The target is a PD-(D/E)XK nuclease domain-containing protein from Phascolarctobacterium, and the starting binder is a nanobody; both chains are numbered sequentially.

Target sequence: MMQTISYYDGLRESYYHGLMLGLITIFEYTHFIRSNRESGTGRYDIQLIPKNAGMPGIIIEIKAGEAKDDDGALSKLAQVAFDQIEEKKYDTELRSLGVSVIRKYGIAFANKRVELKTN
Starting nanobody sequence: QVQLQESGGGLVQAGGSLRLSCAASGSIRNIYETGWYRQAPGKEREFVATIQDDGTIDYADSVKGRFTISRDNAKNTVYLQMNSLKPEDTAVYYCAVIVRRSPNGPSVDVYWGQGTQVTVSS

The two are predicted to dock like this:
């Protein structure tokens, strides 16, 4: 009966929207927020572009885990997300915009669990 | 969507001048900032100058006093006047815009032009 493919995408969309709302609340006065999403690939990236280039830029890549993933599997997924930031070279574009300090976060979610890898 | 077209590049002798133009079209009402950036062969792209919608202007230290950014709102065009050019100014020059997705929101898109070559000979 059920379409399982949209359930997985729906979970990622829900985590993404909650994170975006939190980021808007915290950063709206100091940063612009730019986001890219690729539906069905398990990746979502967010860039916080500081309005004052002397402030740090922030790059976040997000992946949704499965409920059955243990903490080790989720930690590996967070590392995959972090490595994707480096592979796509998002820091190069931010540096071209005048941002010299860039903080990078790979984040993996499953249910209420989160794992994080950072530079 | 914003489209950018750079123009005004070329070959010039050291000490000479060029004026670059960045013409914007499309959904231009929400442009917050227009800037010039450059990339020399084998180097990363670097900031040159920016002008914000409120008129705030900033320059890289390496171009202060030689380059002037300005805006013509009637033509939706931002200019970079480059005087006293040096061989180290040789690069592809790109314009970029930061565009708000809503008038007062924090979310933006960044659009880049295709670039125009500036070559300064000794």
């Amino acid at each position: 009966m059920m379409q399982t493919i949209s359930y997985y995408d729906g979970l990622r969309e829900s985590y993404y929207h909650g994170l975006m709302l939190g980021l808007i609340t915290i950063f709206e006065y100091t940063h612009f927020i730019r986001s890219n999403r690729e539906s069905g690939t398990g990746r979502y990236d967010i860039q916080l572009i500081p309005k004052n280039a002397g402030m740090p830029g922030i790059i976040i890549e997000i992946k949704a885990g499965e409920a059955k993933d243990d903490d080790g599997a989720l930690s590996k997924l967070a590392q995959v997300a972090f490595d994707q930031i480096e592979e796509k070279k998002y820091d190069t574009e931010l540096r071209s915009l005048g941002v010299s300090v860039i903080r990078k976060y790979g984040i993996a979610f499953a249910n209420k669990r989160v794992e994080l890898k950072t530079n | 969507q914003v489209q950018l077209q750079e123009s005004g590049g070329g070959l010039v002798q050291a000490g000479g001048s060029l004026r670059l133009s960045c013409a914007a079209s499309g959904s231009i009402r929400n442009i917050y900032e227009t800037g010039w950036y450059r990339q020399a062969p084998g180097k990363e792209r670097e900031f040159v100058a920016t002008i914000q919608d409120d008129g705030t202007i900033d320059y890289a230290d390496s171009v202060k006093g030689r380059f002037t950014i300005s805006r013509d709102n009637a033509k939706n065009t931002v200019y970079l006047q480059m005087n006293s050019l040096k061989p180290e100014d040789t690069a592809v020059y790109y314009c970029a815009v930061i565009v708000r997705r809503s008038p007062n929101g924090p979310s933006v898109d960044v659009y880049w032009g295709q670039g125009t070559q500036v070559t300064v000979s000794s």

Every structure and every binding outcome described here was computed by a structure prediction model; none was measured in an assay.

The first variant carried one replacement in CDR1, E33L. Predicted affinity was lower, so the starting design remained the best design so far. In that design, the binder's E33 made no steady contact with the target. With leucine there, the model gave no dependable placement for the side chain. The contacts do not explain the drop, since there was no clear interaction at E33 to lose.

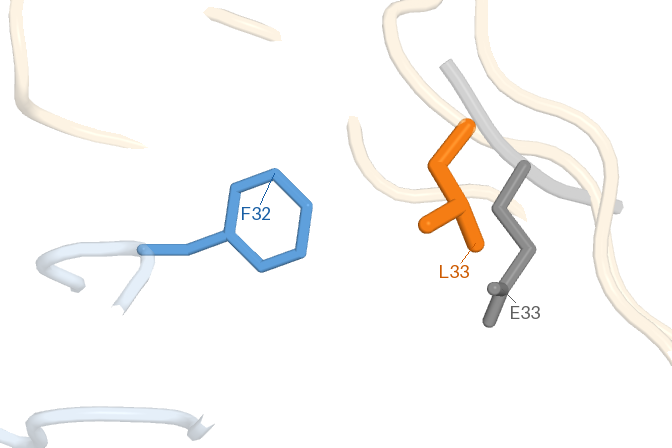
Close-up of E33L, with the old side chain in gray, the new one in orange and the target's F32 in blue. These views use one predicted model apiece and draw its polar contacts as dashes; the text counts only contacts that most of the models share.

The next variant combined Y32Q in CDR1 with P106V in CDR3. Predicted binding was reduced, and the starting design was kept. Y32 had rested against the target's F32. P106 had sat among I24, E28 and I33 of the target, with a hydrogen bond between its backbone and that of I33. Neither new side chain was placed with confidence. Because the two replacements came together, the loss cannot be assigned to either one.

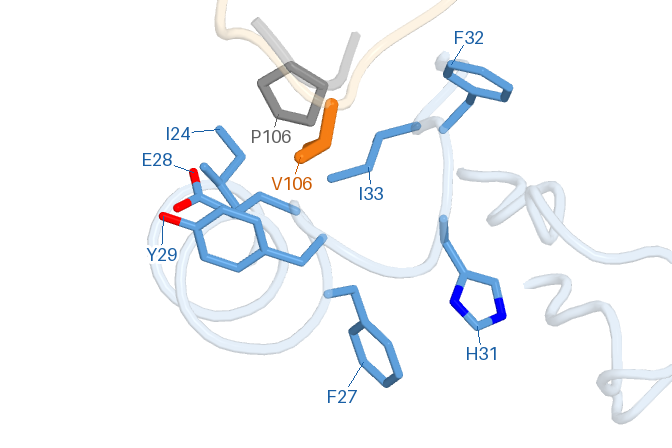
Close-up of P106V, the variant laid onto the earlier design's pose, with the target's I24, E28, F32 and I33 among the residues drawn.

Y32K then changed the same CDR1 tyrosine alone. Computed binding went down, and the starting design stayed in place. The tyrosine's ring had lain against the target's F32, a contact between two aromatic side chains. Lysine could not be positioned reliably. A likely reason is that a charged, flexible chain gains less beside a greasy ring than another ring does.

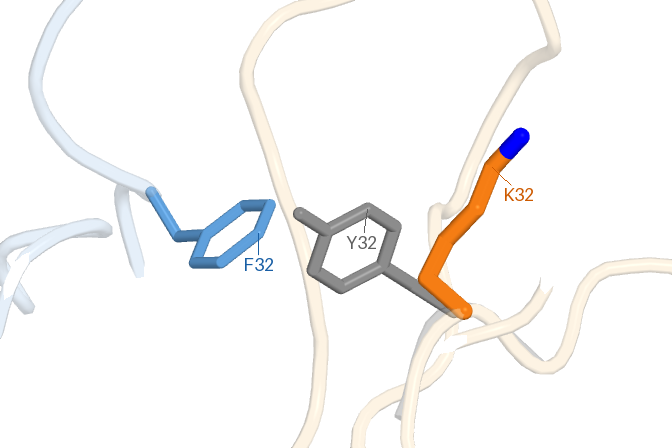
Close-up of Y32K, the variant laid onto the earlier design's pose, with the target's F32 drawn.

S107N replaced a small CDR3 serine with asparagine. Predicted affinity was higher, and this variant became the best design so far. S107 had only brushed the target's I33. N107 lay against S35, and its side chain formed a hydrogen bond to the S35 backbone. Other contacts disappeared: Y37 with S96, the salt bridge between the binder's E44 and the target's R95, and P106 with I33. The larger amide side chain probably helped by reaching a polar partner that serine had not engaged.

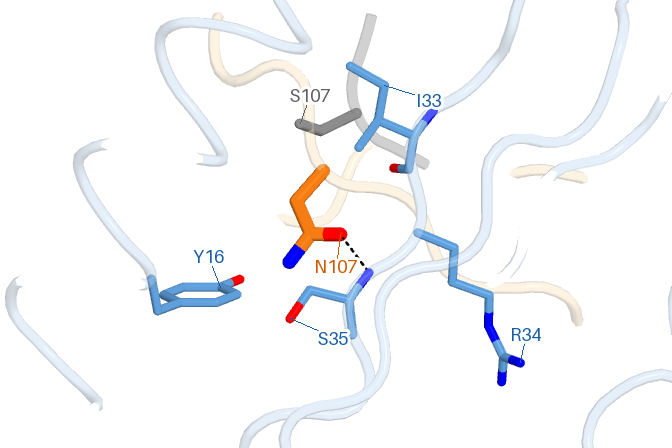
Close-up of S107N, with the target's Y16, I33, R34 and S35 drawn.

The following variant paired N107S, which restored the original serine, with D109N, also in CDR3. Predicted binding was essentially unchanged, so the design with N107 was retained. S107 lost the hydrogen bond to S35 and went back to grazing I33, while residue 109 touched the target's R34 only lightly, as aspartate or as asparagine. Elsewhere, the salt bridge from E44 to R95 returned, and the binder's R101 no longer sat close to the like-charged R34. These shifts may have offset the lost hydrogen bond, but the paired edits do not show what each contributed.

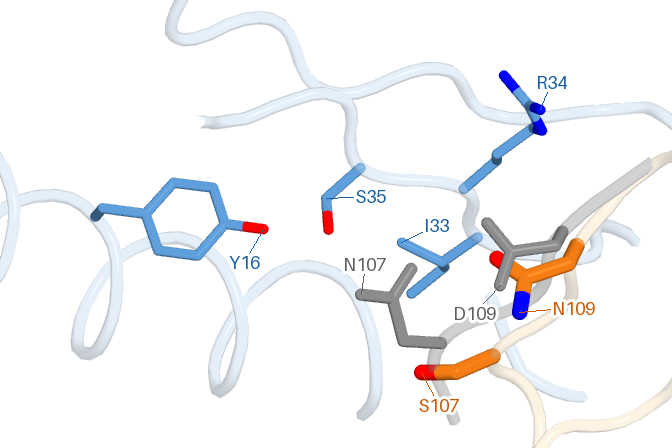
Close-up of N107S and D109N, with the target's Y16, I33, R34 and S35 drawn.

Q52L placed a greasy side chain in CDR2. Predicted affinity was much lower, and the best design so far did not change. Q52 had made only light contact with the target's F32 and K51, and L52 had no trustworthy placement. Contacts this slight do not account for so large a loss.

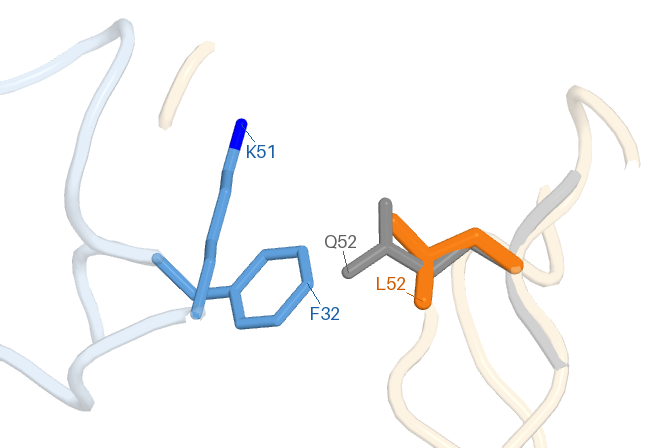
Close-up of Q52L, the variant laid onto the earlier design's pose, with the target's F32 and K51 drawn.

V110T exchanged a CDR3 valine for threonine, which is similar in size but carries a hydroxyl group. Computed binding went down sharply, and V110 was kept. The valine had nestled against the target's E93 and L97; the threonine could not be placed with confidence. As the two side chains differ little in bulk, the likeliest cause is the added polarity beside L97.

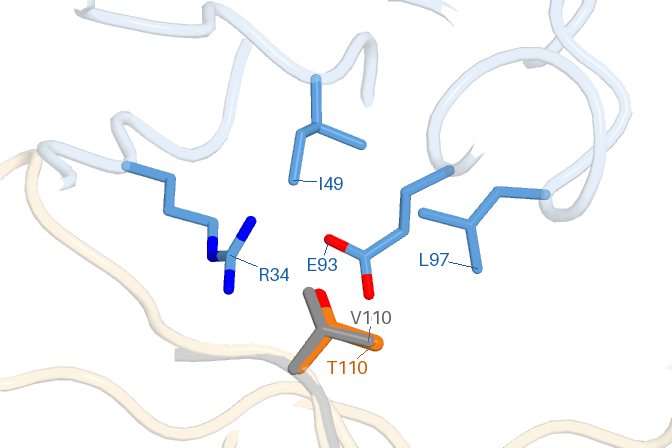
Close-up of V110T, the variant laid onto the earlier design's pose, with the target's R34, I49, E93 and L97 drawn.

Y32Q returned to CDR1, this time alone and in the design carrying N107. Predicted binding was far stronger, and the variant became the best design so far. Both the old tyrosine and the new glutamine lay against the target's F32, so the contacts do not reveal where the large gain came from. The same replacement had been part of a weaker variant earlier, but there it was joined to P106V and residue 107 was still serine.

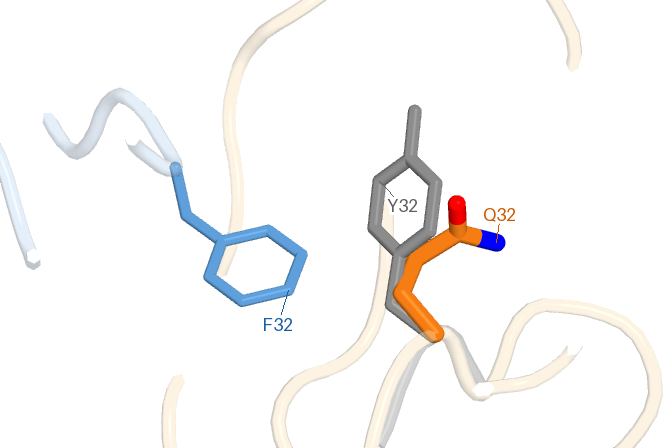
Close-up of Y32Q, with the target's F32 drawn.

Two CDR3 replacements came next, I98N and V108F. Predicted affinity was much lower, and the design with Q32 and N107 was kept. I98 had rested on the target's F32; N98 still did, and its side chain also formed a hydrogen bond to the I33 backbone. V108 had touched F32 and R34 while its backbone bonded to that of I33. F108 instead lay among M20, I24 and I33, with its backbone bonded to S35. The whole binder had taken a different pose, perhaps because the large phenyl ring did not fit where valine had been, though the double change leaves this open.

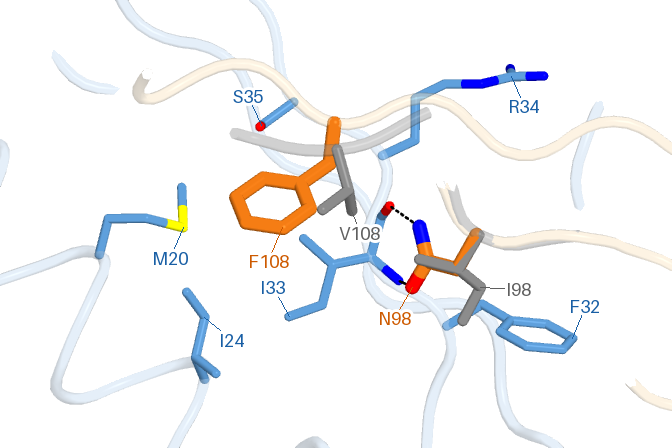
Close-up of V108F and I98N, the old binder laid onto the new pose, with the target's M20, I24, F32, I33, R34 and S35 drawn.

E33A in CDR1 and V108G in CDR3 were then tried together. Predicted binding was greatly reduced, and neither replacement was carried forward. In the best design so far, E33 lay against the target's F32, while V108 covered F32 and R34 and shared a backbone hydrogen bond with I33. Neither new residue had a reliable placement. Glycine has no side chain with which to cover F32, which may have contributed, but the part played by E33A cannot be separated.

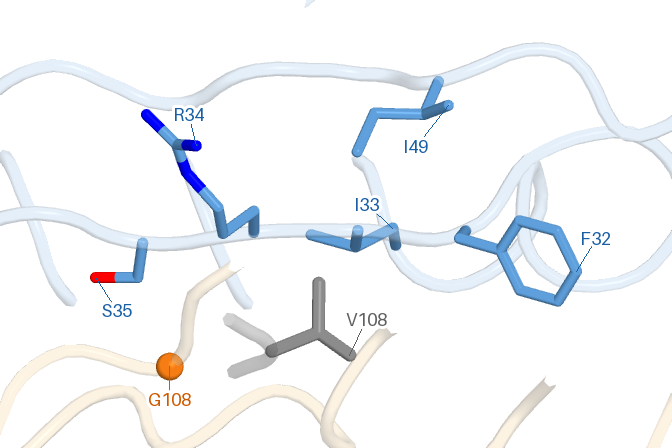
Close-up of V108G, with the target's F32, I33, R34, S35 and I49 drawn.

The next variant joined P106R and V110P, both in CDR3. Predicted binding was much weaker, so the best design so far stood. P106 had been in contact with the target's I24, and V110 with E93 and L97. Neither arginine nor proline was placed dependably. A charged side chain is an unlikely partner for I24, but V110 was altered as well, and its replacement by threonine alone had already been costly.

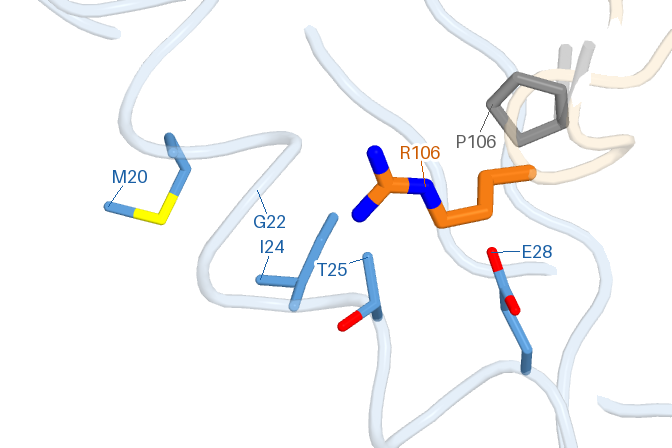
Close-up of P106R, with the target's M20, G22, I24, T25 and E28 drawn.

P106E and V110W tested the same two positions with a negative charge and a large aromatic ring. Computed binding again fell steeply, and P106 and V110 were retained. The contacts at stake were the same, I24 for residue 106 and E93 with L97 for residue 110, and neither new side chain settled convincingly. Tryptophan may be too bulky for the space valine filled, though glutamate could also have done the harm.

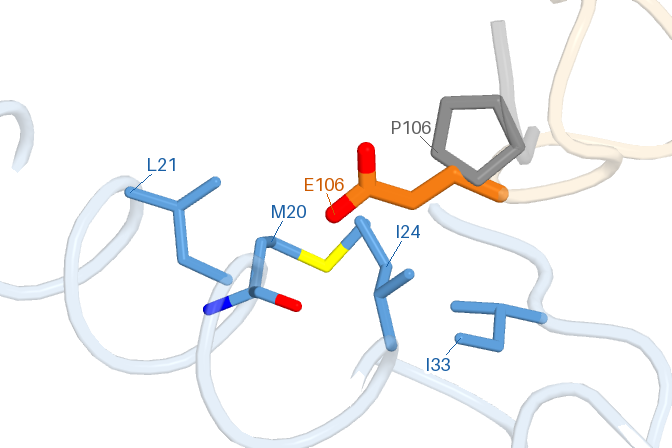
Close-up of P106E, the variant laid onto the earlier design's pose, with the target's M20, L21, I24 and I33 drawn.

E33L and P106V, each seen before in other company, were now combined. Predicted affinity was higher, and the variant became the best design so far. L33 kept the contact that E33 had made with the target's F32, and V106 kept the one that P106 had made with I24. Both replacements put a greasy side chain beside a greasy target residue, which plausibly suits the site better than glutamate did at 33. How the gain divides between the two is unknown.

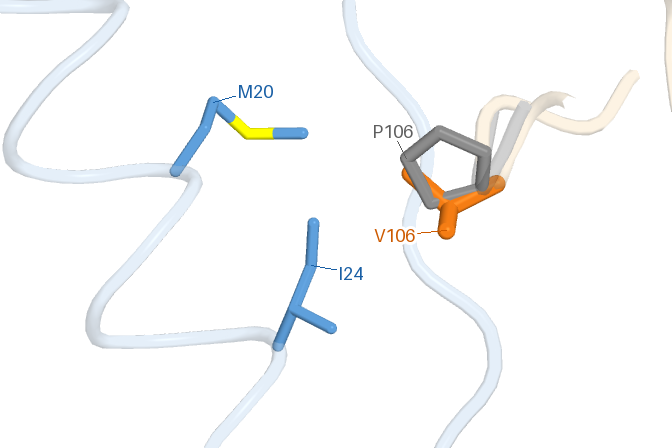
Close-up of P106V, with the target's M20 and I24 drawn.

Two CDR2 replacements followed, Q52L and D58N. Predicted binding was about the same, and the best design so far kept Q52 and D58. Residue 52 lay against the target's K51 as glutamine and as leucine, and residue 58 touched K51 and N52 lightly in both forms. The unchanged contacts agree with the flat result. L52 had accompanied a large loss earlier, so its effect seems to depend on the rest of the design, or on D58N beside it.

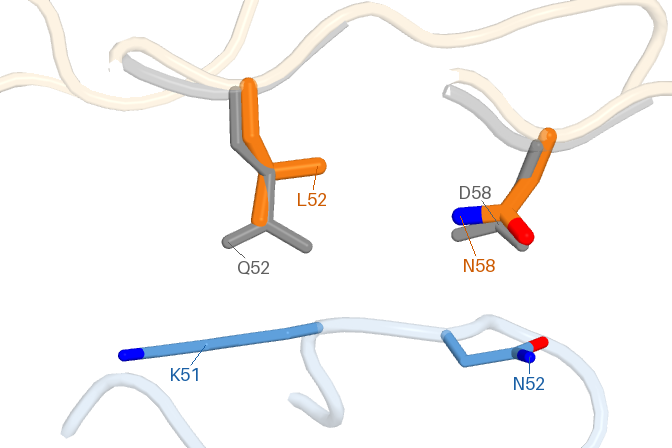
Close-up of D58N and Q52L, with the target's K51 and N52 drawn.

D109Y and V110Q changed neighboring CDR3 residues. Predicted affinity was far lower, and both original residues were kept. Y109 made no more than the light contact with the target's R34 that D109 had made. Q110 still met L97 but lost E93. Farther away, the hydrogen bond from R101 to the S35 backbone vanished, as did the contact between N107 and R34, while D58 gained N52 and V106 gained M20. The polar glutamine was probably a poor match for L97, though Y109 may share the blame.

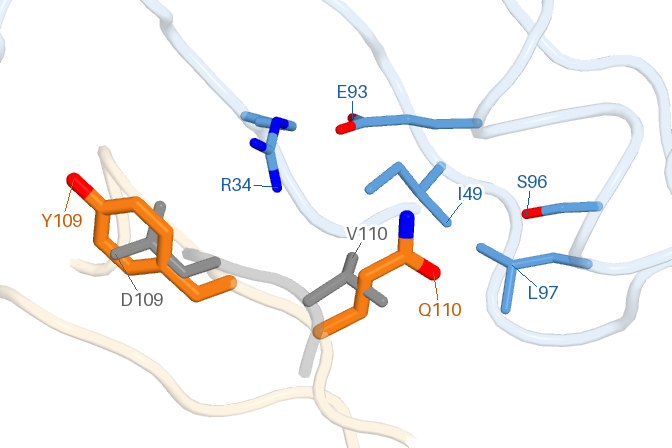
Close-up of V110Q and D109Y, with the target's R34, I49, E93, S96 and L97 drawn.

V106W enlarged a CDR3 side chain. Predicted binding was nearly unchanged, and V106 was retained. Valine had met only the target's I24, whereas tryptophan spread over M20, I24, I33 and S35. N107, however, lost its contact with R34. That loss may have offset the wider coverage, which earned no clear predicted advantage.

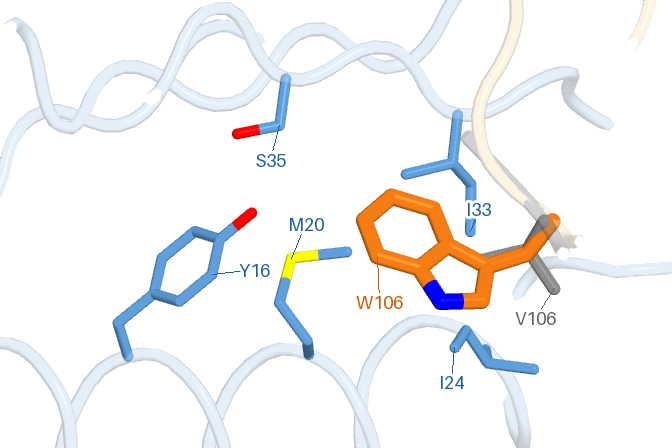
Close-up of V106W, with the target's Y16, M20, I24, I33 and S35 drawn.

G105S altered the CDR3 residue just before it. Predicted affinity was about the same, and G105 stayed. Neither glycine nor serine made steady contact with the target, which fits the absence of any clear effect.

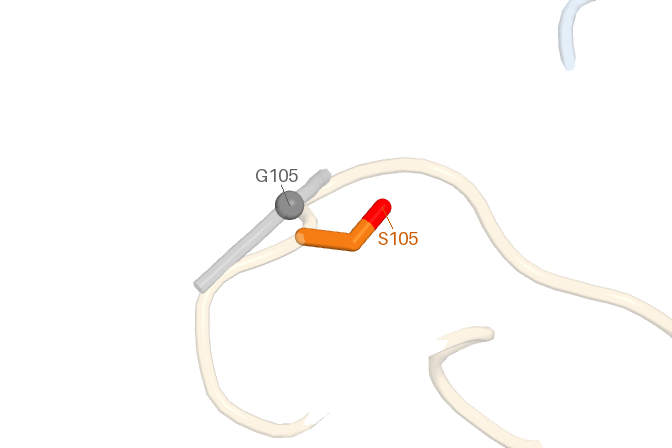
Close-up of G105S, with no target residue close enough to be drawn.

The last variant, V108Q, changed the central CDR3 valine alone. Computed binding went down by a wide margin, and V108 was kept. Q108 preserved the contact with the target's F32 and the backbone hydrogen bond with I33, and its side chain added another bond to the I33 backbone. It lost the contact with R34. The extra hydrogen bond evidently did not make up for replacing a compact, greasy side chain with a longer, polar one.

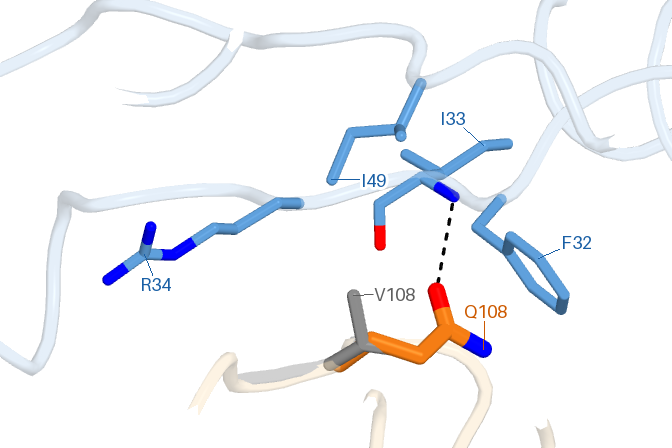
Close-up of V108Q, with the target's F32, I33, R34 and I49 drawn.

The best design overall was therefore the one carrying Y32Q, E33L, P106V and S107N, and its predicted affinity was far higher than that of the starting nanobody.

Final nanobody sequence: QVQLQESGGGLVQAGGSLRLSCAASGSIRNIQLTGWYRQAPGKEREFVATIQDDGTIDYADSVKGRFTISRDNAKNTVYLQMNSLKPEDTAVYYCAVIVRRSPNGVNVDVYWGQGTQVTVSS

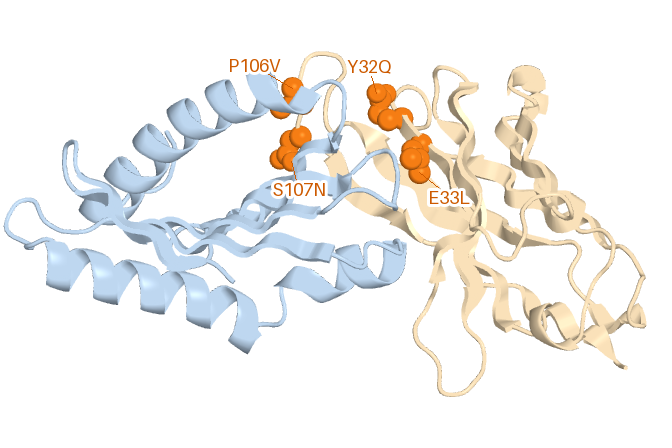
The whole final complex, with the target in pale blue, the binder in pale orange and the side chains that differ from the start shown as orange spheres.

For this target, the predictions favor a CDR3 that runs along the strand residues F32 to S35, with CDR1 covering F32. Position 110 had the most consistent demand: valine, against E93 and L97. Threonine alone was costly there, and proline, tryptophan and glutamine all appeared in much weaker variants, each with a second change. Position 108 also favored valine, against F32 and R34. Glutamine alone was harmful, while phenylalanine and glycine failed in paired edits.

At 106, valine or tryptophan was acceptable near I24; arginine and glutamate are best avoided, with the caution that V110 changed alongside them. Asparagine at 107 helped when introduced alone, by reaching the S35 backbone, yet its reversal alongside D109N cost little. In CDR1, the predictions favor glutamine at 32 once N107 is present, and lysine did poorly in the starting design. Leucine at 33 belonged to the best design but had weakened the original one, so it should be judged in context.

Several contacts in the final design were never tested by replacement: R101 with the S35 backbone, W112 with E93, S96 and L97, and Y37 and R45 with that same helix end. The cautious course is to keep them. Positions 105 and 58, which touched the target lightly or not at all, appear freer to change, while leucine at 52 gave mixed results.